Mutating a nanobody against the phenylalanyl-tRNA synthetase alpha chain

The target is the phenylalanyl-tRNA synthetase alpha chain from Amycolatopsis: MSALPPVRRDLSIAVAAEDRAEDLGDRVRTALGEDADLVESVEIRHETPCAQLPQQALARLGAERHQKNLLVRLVLRPLDRTLSDAEANVLRDRAYAALHQGTEHQWSGSQPPQRKRGEAPGSRDSGFR

The starting nanobody, numbered sequentially along its chain, is: EVQLAESGGGLVEPGGSLRLSCAASGRISDFNFLGWGRQAPGKQRELVATIDSEGSTDYVDSVKGRFTISRDNAKNTVYLQMNSLKPEDTAVYYCNAVTQVGPNFFESSWGQGTQVTVSS

The two are predicted to dock like this:
Amino acid sequence: MSALPPVRRDLSIAVAAEDRAEDLGDRVRTALGEDADLVESVEIRHETPCAQLPQQALARLGAERHQKNLLVRLVLRPLDRTLSDAEANVLRDRAYAALHQGTEHQWSGSQPPQRKRGEAPGSRDSGFR
Amino acid sequence: EVQLAESGGGLVEPGGSLRLSCAASGRISDFNFLGWGRQAPGKQRELVATIDSEGSTDYVDSVKGRFTISRDNAKNTVYLQMNSLKPEDTAVYYCNAVTQVGPNFFESSWGQGTQVTVSS
Repeated sequence: MSALPPVRRDLSIAVAAEDRAEDLGDRVRTALGEDADLVESVEIRHETPCAQLPQQALARLGAERHQKNLLVRLVLRPLDRTLSDAEANVLRDRAYAALHQGTEHQWSGSQPPQRKRGEAPGSRDSGFR
Repeated sequence: EVQLAESGGGLVEPGGSLRLSCAASGRISDFNFLGWGRQAPGKQRELVATIDSEGSTDYVDSVKGRFTISRDNAKNTVYLQMNSLKPEDTAVYYCNAVTQVGPNFFESSWGQGTQVTVSS
């Protein structure tokens, strides 16, 4: 295990109701290819069944009632050098694209940006960066 | 965590009306969505009516035209007016509040429920 500090990123996604953290981890590592070794863990922090969400929230996710809304933490641990925030954000965006099964992604014009508190130095709250 | 307390349930004959109220511990203007769900015996809880912060409403087909959700920010209360009640409306009714945590993650909170029974 690398002694370098980890970088954490939080993702808000919609996935199949039966998806488990190990399934998500596998998908992220497959999508990241050569960068897969940077992924220490993919952790489910919170989940809300989509059947419990109003249609307007589902529309913002592009999600269906049979799915679930997850807050996921991606933990990246560099092996031989530190990761910049810019590098970590690229990896987070690739992970998001591989995981999110809704037809709307991120904040594509439907919500004002929110400040996030830091999981990484200089980040805010449950960071999306 | 928000606390939600429902009232106004009871026994009513088919075709009758009831008005449910929900008092919240937090300001209802702070939630992205407010709503009412119901759970009939042996079934899963389902949302039947929602209202967003701008006052836009949505209903499931089985209650459209019969149920009206409303909110009164000054009284910090959410209402469900139920008209033309049918036996299939018999359920425990729950107040619901949904808040956004992070960019696109939503948390759903529910009250304790109030029983509505429609029977002759």

None of these binders has been made or tested, and all structures and binding effects are computed predictions.

1. With aspartate in place of the binder's Phe33 and isoleucine in place of Thr50, predicted binding is far weaker than in the starting design, which remains the working design. Both original residues lie against the target's Pro54, with Phe33 also reaching Gln56. The variant has no reliable pose, but a carboxylate is plausibly a poor substitute for an aromatic ring against proline.

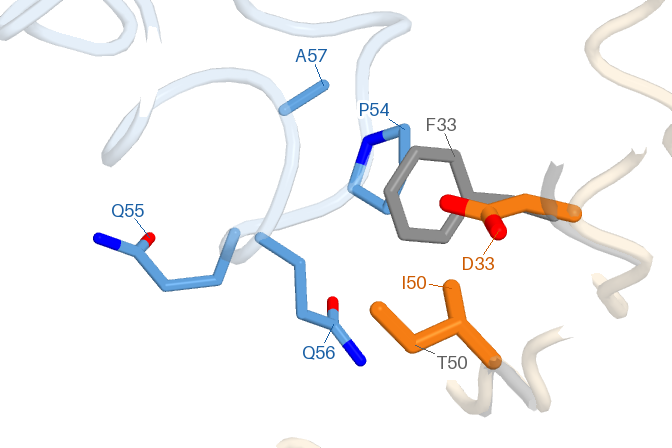
Asp33 and Ile50 overlaid on the earlier pose near target Pro54 and Gln56, with old side chains gray, new ones orange and target residues blue. The close-ups each come from a single predicted structure, whose polar contacts are dashed; only those that persist from model to model count as bonds in the text.

2. The binder's CDR3 is altered by tyrosine in place of Phe105 and arginine in place of Glu107. Its predicted grip loosens. Tyr105 keeps the phenylalanine's packing on the target strands at His46, Glu47 and Asn69 to Leu71, and adds hydrogen bonds to Glu47 and Thr48, while Arg107 bonds to His46. These gains don't explain the decline, though burying a hydroxyl may cost more than its bonds repay.

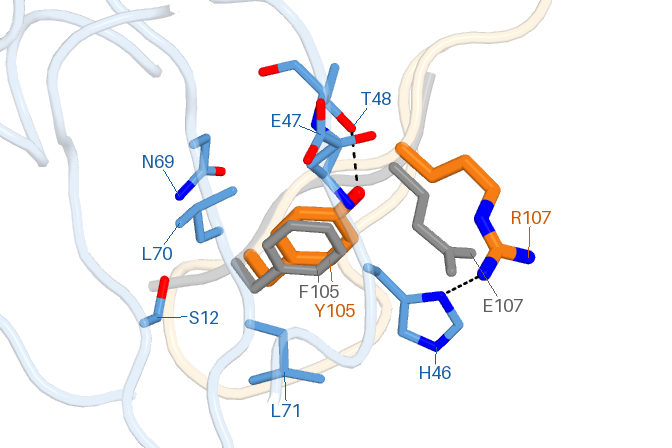
Tyr105 and Arg107 beside target His46, Glu47, Thr48 and Leu71.

3. In the presence of valine in place of Pro103 and phenylalanine in place of Ser108, both in CDR3, modelled binding appears greatly diminished. The originals only graze the target, at Ser12 and at Thr48 and Gln52 respectively. No dependable pose emerges; proline may be holding the loop in shape, or the new ring may lack room.

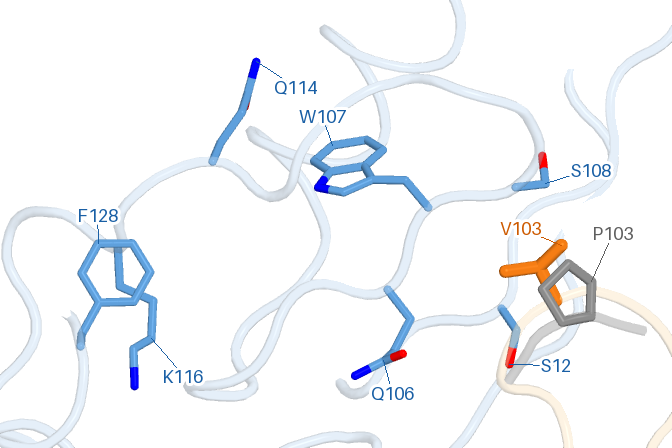
Val103 with target Ser12, Gln106 and Trp107.

4. This variant has leucine in place of Gly102, serine in place of Asn104, tyrosine in place of Phe105 and leucine in place of Phe106. Against the working design, it ranks far lower for predicted binding. The original 104 to 106 stretch makes backbone hydrogen bonds to the target's Thr48 and Asn69, with Phe106 resting on Leu53, Ala57 and Leu61. The altered loop cannot be placed with confidence, and no single mutation can be blamed.

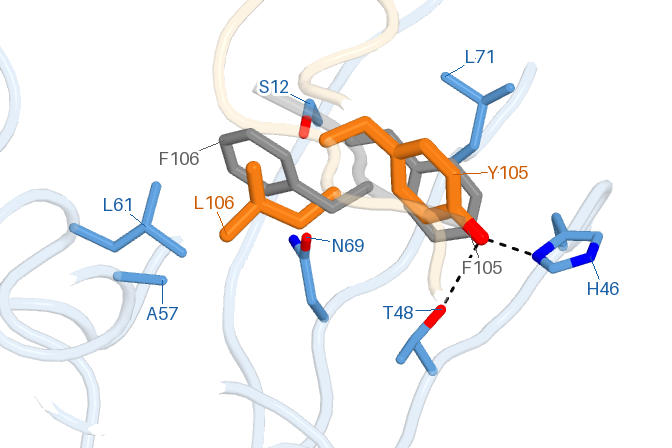
Tyr105 and Leu106 among target His46, Thr48, Leu61 and Asn69.

5. Given tyrosine in place of the binder's Phe33, asparagine in place of Thr50, arginine in place of Asp58 and tyrosine in place of Pro103, predicted binding drops sharply. Asp58 and Pro103 have only marginal contacts to lose, whereas the other two mutations make the surface facing the target's Pro54 more polar. That may matter, but there is no trustworthy pose to check.

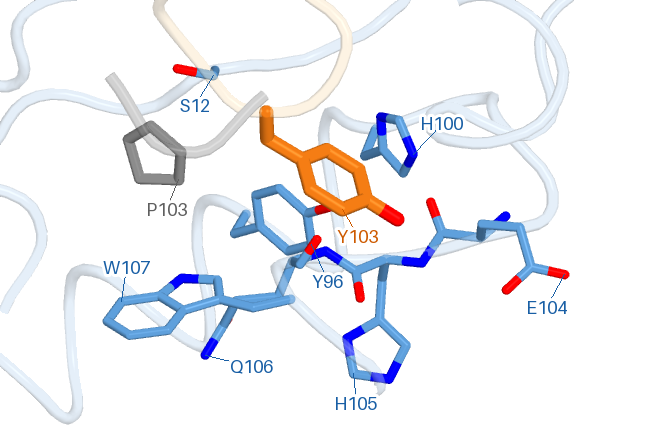
Tyr103 overlaid on the earlier pose near target Ser12, Tyr96 and Trp107.

6. Swapping in arginine in place of Pro103 and isoleucine in place of Phe105 is expected to leave a weaker binder. The pose moves, bringing backbone hydrogen bonds to the target's Ser12 and a salt bridge from framework Glu46 to its Arg65. However, Ile105 misses the target's Glu47 and Asn69, and Phe106 loses its backbone bond to Asn69. A short, branched side chain probably cannot seat the loop as the ring does.

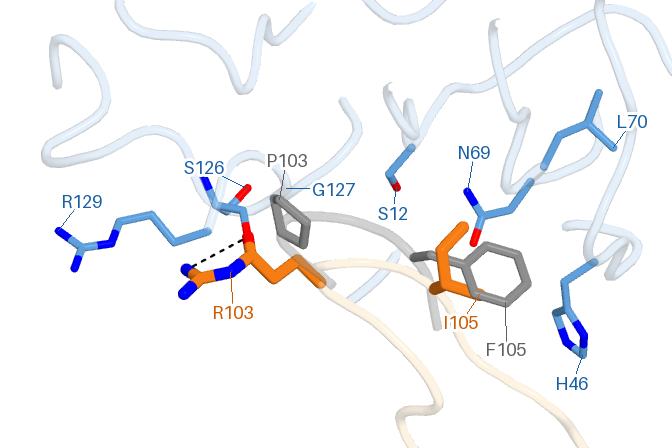
Ile105 and Arg103 with target Ser12, His46, Asn69 and Leu70.

7. In the variant with arginine in place of Ser56, leucine in place of Gly102, tyrosine in place of Phe105 and aspartate in place of Ser108, predicted binding is far weaker than in the working design. The nanobody shifts, gaining framework contacts with the target's Ala51 and Arg65, and Leu102 finds Arg129. But Tyr105 leaves Glu47, Asn69 and Leu70, and Phe106 loses its backbone bonds to Thr48 and Asn69. Peripheral gains seem unable to replace that anchoring.

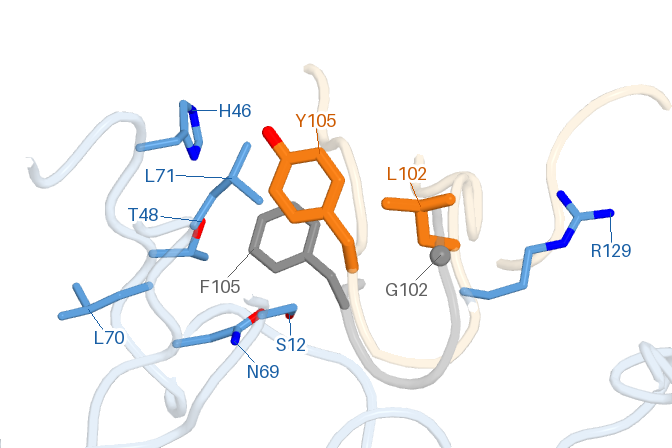
Tyr105 and Leu102 with target His46, Asn69, Leu71 and Arg129.

8. The binder is altered only by leucine in place of Asn104. Its predicted grip tightens, and this becomes the working design. The asparagine hydrogen-bonds to the target's Arg60 and touches Leu61; leucine instead packs against Arg60, keeping the backbone bond to Asn69. Arginine has a long aliphatic stem, and covering it may be worth more than a polar bond that competes with water.

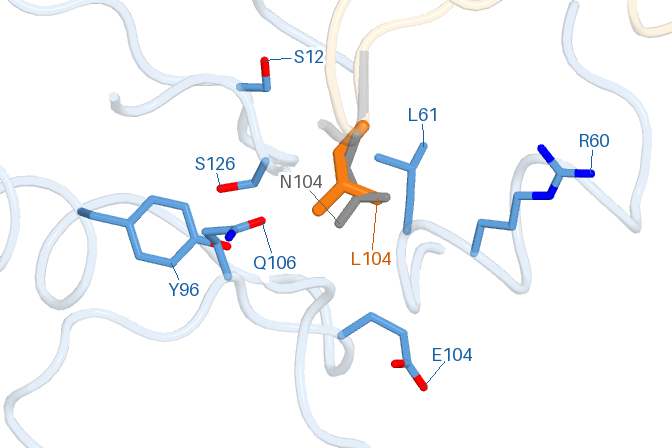
Leu104 beside target Arg60, Leu61 and Gln106.

9. With isoleucine in place of the binder's Thr50 and aspartate in place of Phe106, modelled binding appears greatly diminished. Ile50 still sits on the target's Pro54. Asp106 forms a salt bridge with Arg60 but abandons the packing on Leu53, Ala57 and Leu61, and the backbone bonds from positions 104 and 106 to Asn69 disappear. An ion pair is probably poor compensation for vacating that hydrophobic patch.

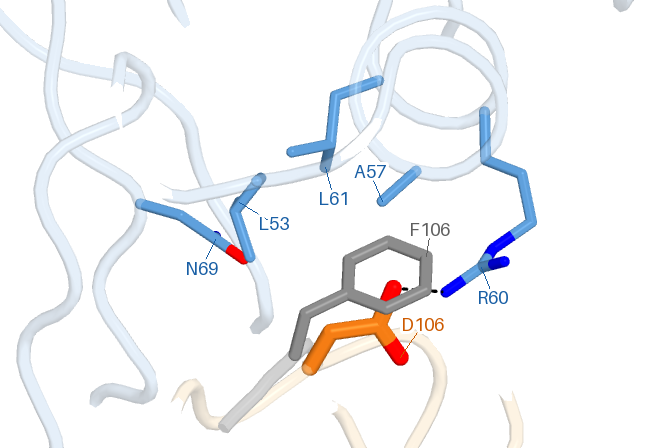
Asp106 facing target Leu53, Ala57, Arg60 and Leu61.

10. Next come glutamate in place of Asp58 in CDR2 and glutamate in place of Gln100 in CDR3. The variant ranks higher for predicted binding than the working design and replaces it. Where aspartate hardly reaches, the longer Glu58 hydrogen-bonds to the backbone of the target's Gln55 and Gln56, near the start of a helix, where acidic groups are often welcome. Glu100 turns a hydrogen bond to Arg60 into a salt bridge. Either could account for the gain.

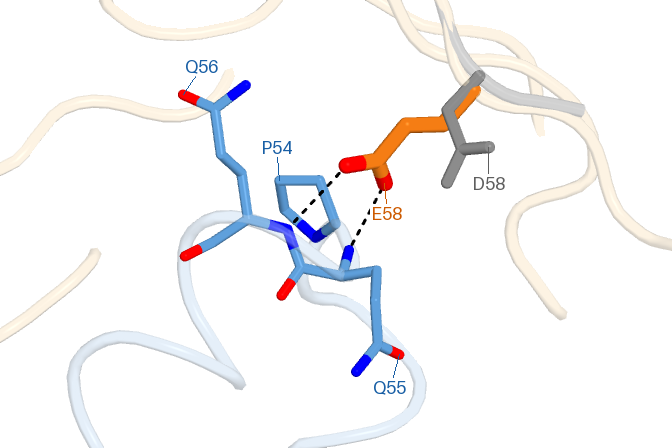
Glu58 beside target Pro54, Gln55 and Gln56.

11. Given leucine in place of Asn32 in CDR1 and lysine in place of Glu58, predicted binding drops. Leu32 merely brushes the target's Arg60. Lys58 still lies against Gln56 but loses the backbone hydrogen bonds, as expected if they need an acceptor. New contacts with Gln52, Gln56 and Arg60 in the shifted pose apparently don't compensate.

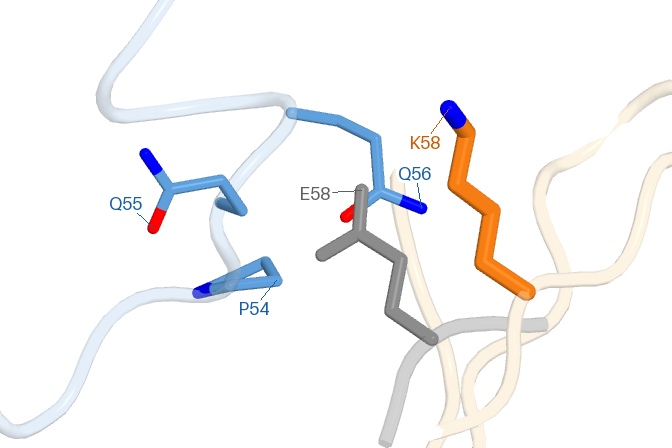
Lys58 beside target Pro54, Gln55 and Gln56.

12. Swapping in threonine in place of the binder's Ser53 and alanine in place of Ser108 is predicted to give a stronger binder, and both are carried forward. Position 53 still makes no lasting contact, and 108 stays at the fringe of the target's Thr48 and Gln52. The pose adjusts so that Val98 packs on Leu53 while Glu58 loses its bond to Gln56. The contacts offer no clear explanation.

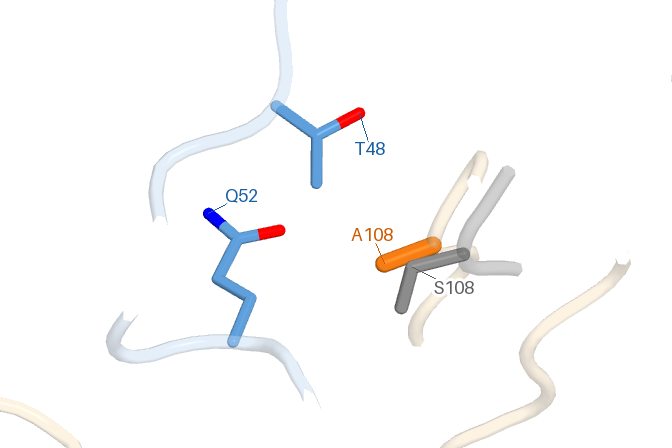
Ala108 near target Thr48 and Gln52.

13. In the variant with threonine in place of Ser56 in CDR2, predicted binding is about as strong as in the working design, so serine stays. Both side chains only skim the target's Gln56, presumably leaving the added methyl little to do.

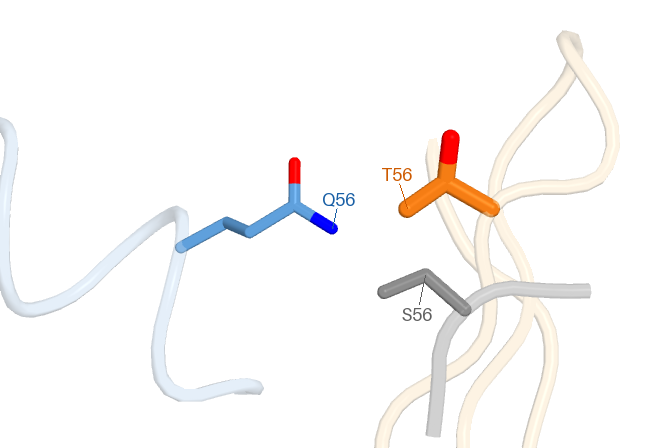
Thr56 near target Gln56.

14. CDR3 is altered by lysine in place of Thr99, isoleucine in place of Val101, alanine in place of Gly102 and arginine in place of Glu107. The predicted grip tightens, and all four enter the working design. Ile101 and Ala102 now pack on the target's His46 and Leu71, while Lys99 and Arg107 make little or no contact. As the pose shifts, Phe105 reaches Thr48 and Glu58 regains its bond to Gln56. The added nonpolar contact is a plausible, though unisolated, cause. Arg107 is tolerated here, which casts suspicion on the tyrosine in variant 2.

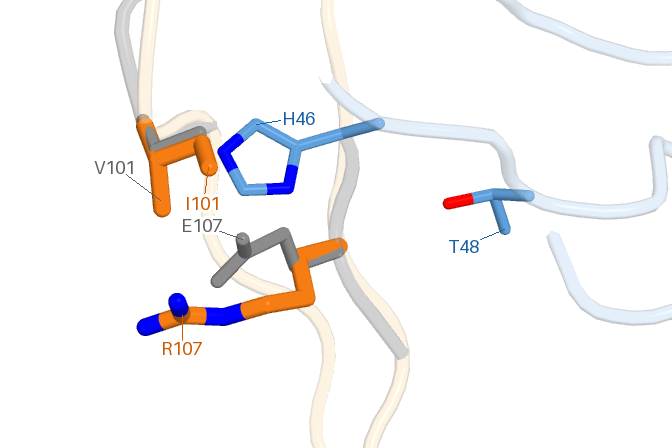
Arg107 and Ile101 near target His46 and Thr48, with the old binder overlaid on the new pose.

15. In the presence of glutamine in place of the binder's Glu58 and leucine in place of Phe105, modelled binding appears diminished. The neutral Gln58 gives up the backbone bonds to the target's Gln55 and Gln56. Leu105 keeps His46, Leu70 and Leu71 but no longer covers Glu47, Thr48 or Asn69, and Ala102 comes away from Leu71. Both the lost charge and the lost ring may contribute.

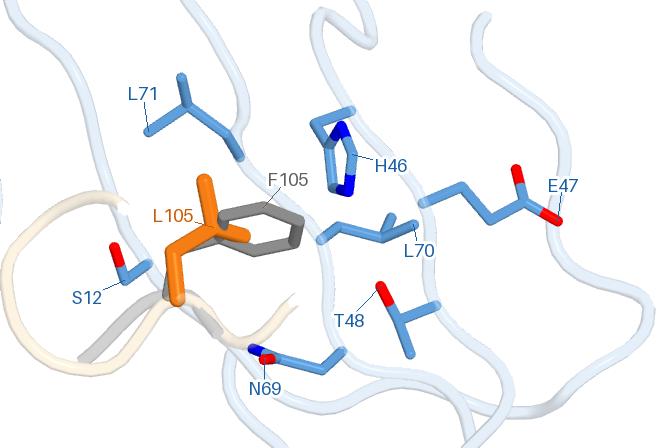
Leu105 with target His46, Thr48, Asn69 and Leu71.

16. Here the binder has asparagine in place of Ser56, arginine in place of Tyr59, asparagine in place of Phe105 and aspartate in place of Arg107. It ranks below the working design for predicted binding. Asn105 hydrogen-bonds to the target's Ser12, Asn69 and Leu70, and Asp107 to His46, but of the ring's packing only Leu71 remains. The CDR2 mutations make no steady contact, and framework Leu47 leaves Pro54. Again, polar bonds seem a poor trade for broad packing.

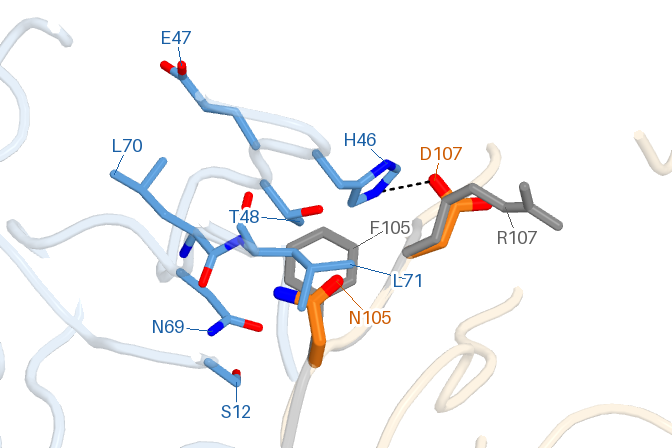
Asn105 and Asp107 with target Ser12, His46, Asn69 and Leu70.

17. Given serine in place of the binder's Phe33, tryptophan in place of Thr57, arginine in place of Val98 and tyrosine in place of Ile101, predicted binding drops steeply. Phe33 and Val98 normally cover the target's Pro54, and Ile101 rests on His46. The variant finds no convincing pose, so damage to the nonpolar surface around Pro54 is only a likely explanation.

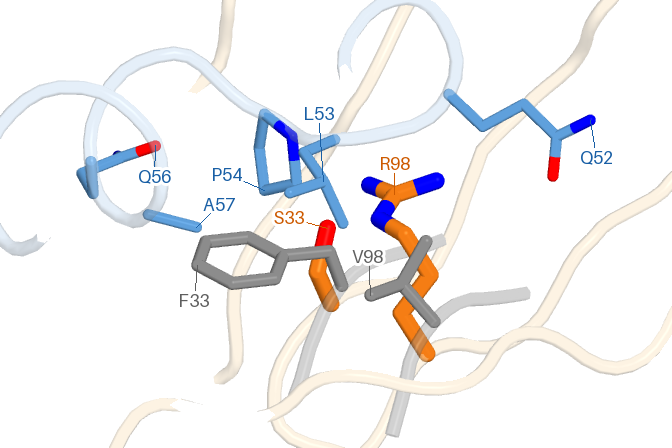
Arg98 and Ser33 around target Leu53, Pro54 and Gln56.

The best design overall is variant 14, predicted to bind far better than the start and with a confidently modelled interface. It carries Thr53, Glu58, Lys99, Glu100, Ile101, Ala102, Leu104, Arg107 and Ala108: EVQLAESGGGLVEPGGSLRLSCAASGRISDFNFLGWGRQAPGKQRELVATIDTEGSTEYVDSVKGRFTISRDNAKNTVYLQMNSLKPEDTAVYYCNAVKEIAPLFFRASWGQGTQVTVSS

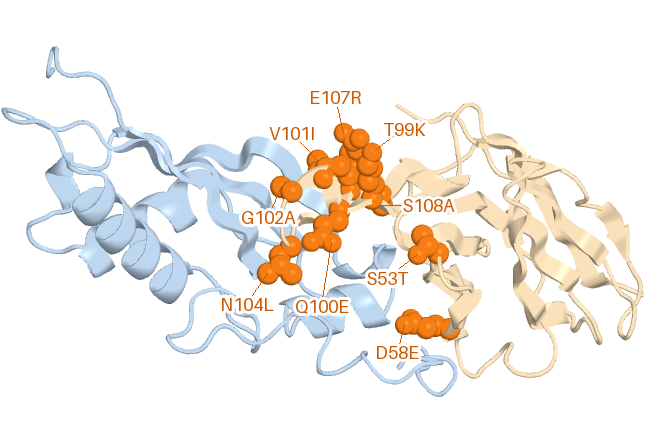
The final complex, with the target pale blue, the binder pale orange and side chains that differ from the start as orange spheres.

The predictions favor a CDR3 whose backbone at 104 and 106 bonds to the target's Asn69 and Thr48, with phenylalanine at 105 across the strands and at 106 against Leu53, Ala57 and Leu61. They favor leucine at 104 against the target's Arg60, the only gain traced to a single mutation, and modest nonpolar side chains at 101 and 102 for His46 and Leu71. The target's Pro54 suits a largely nonpolar cover from the binder's Phe33, Leu47, Thr50 and Val98, with framework Trp110 meeting Gln52 nearby. Glutamate is favored at 58, for the backbone of Gln55 and Gln56, and at 100, for Arg60.

The models argue against replacing either CDR3 phenylalanine, putting polar or charged groups against Pro54, or removing the charge at 58, although those changes always came with other mutations. Above all, they disfavor gaining a hydrogen bond or salt bridge at the expense of the phenylalanines' packing or the loop's backbone anchoring.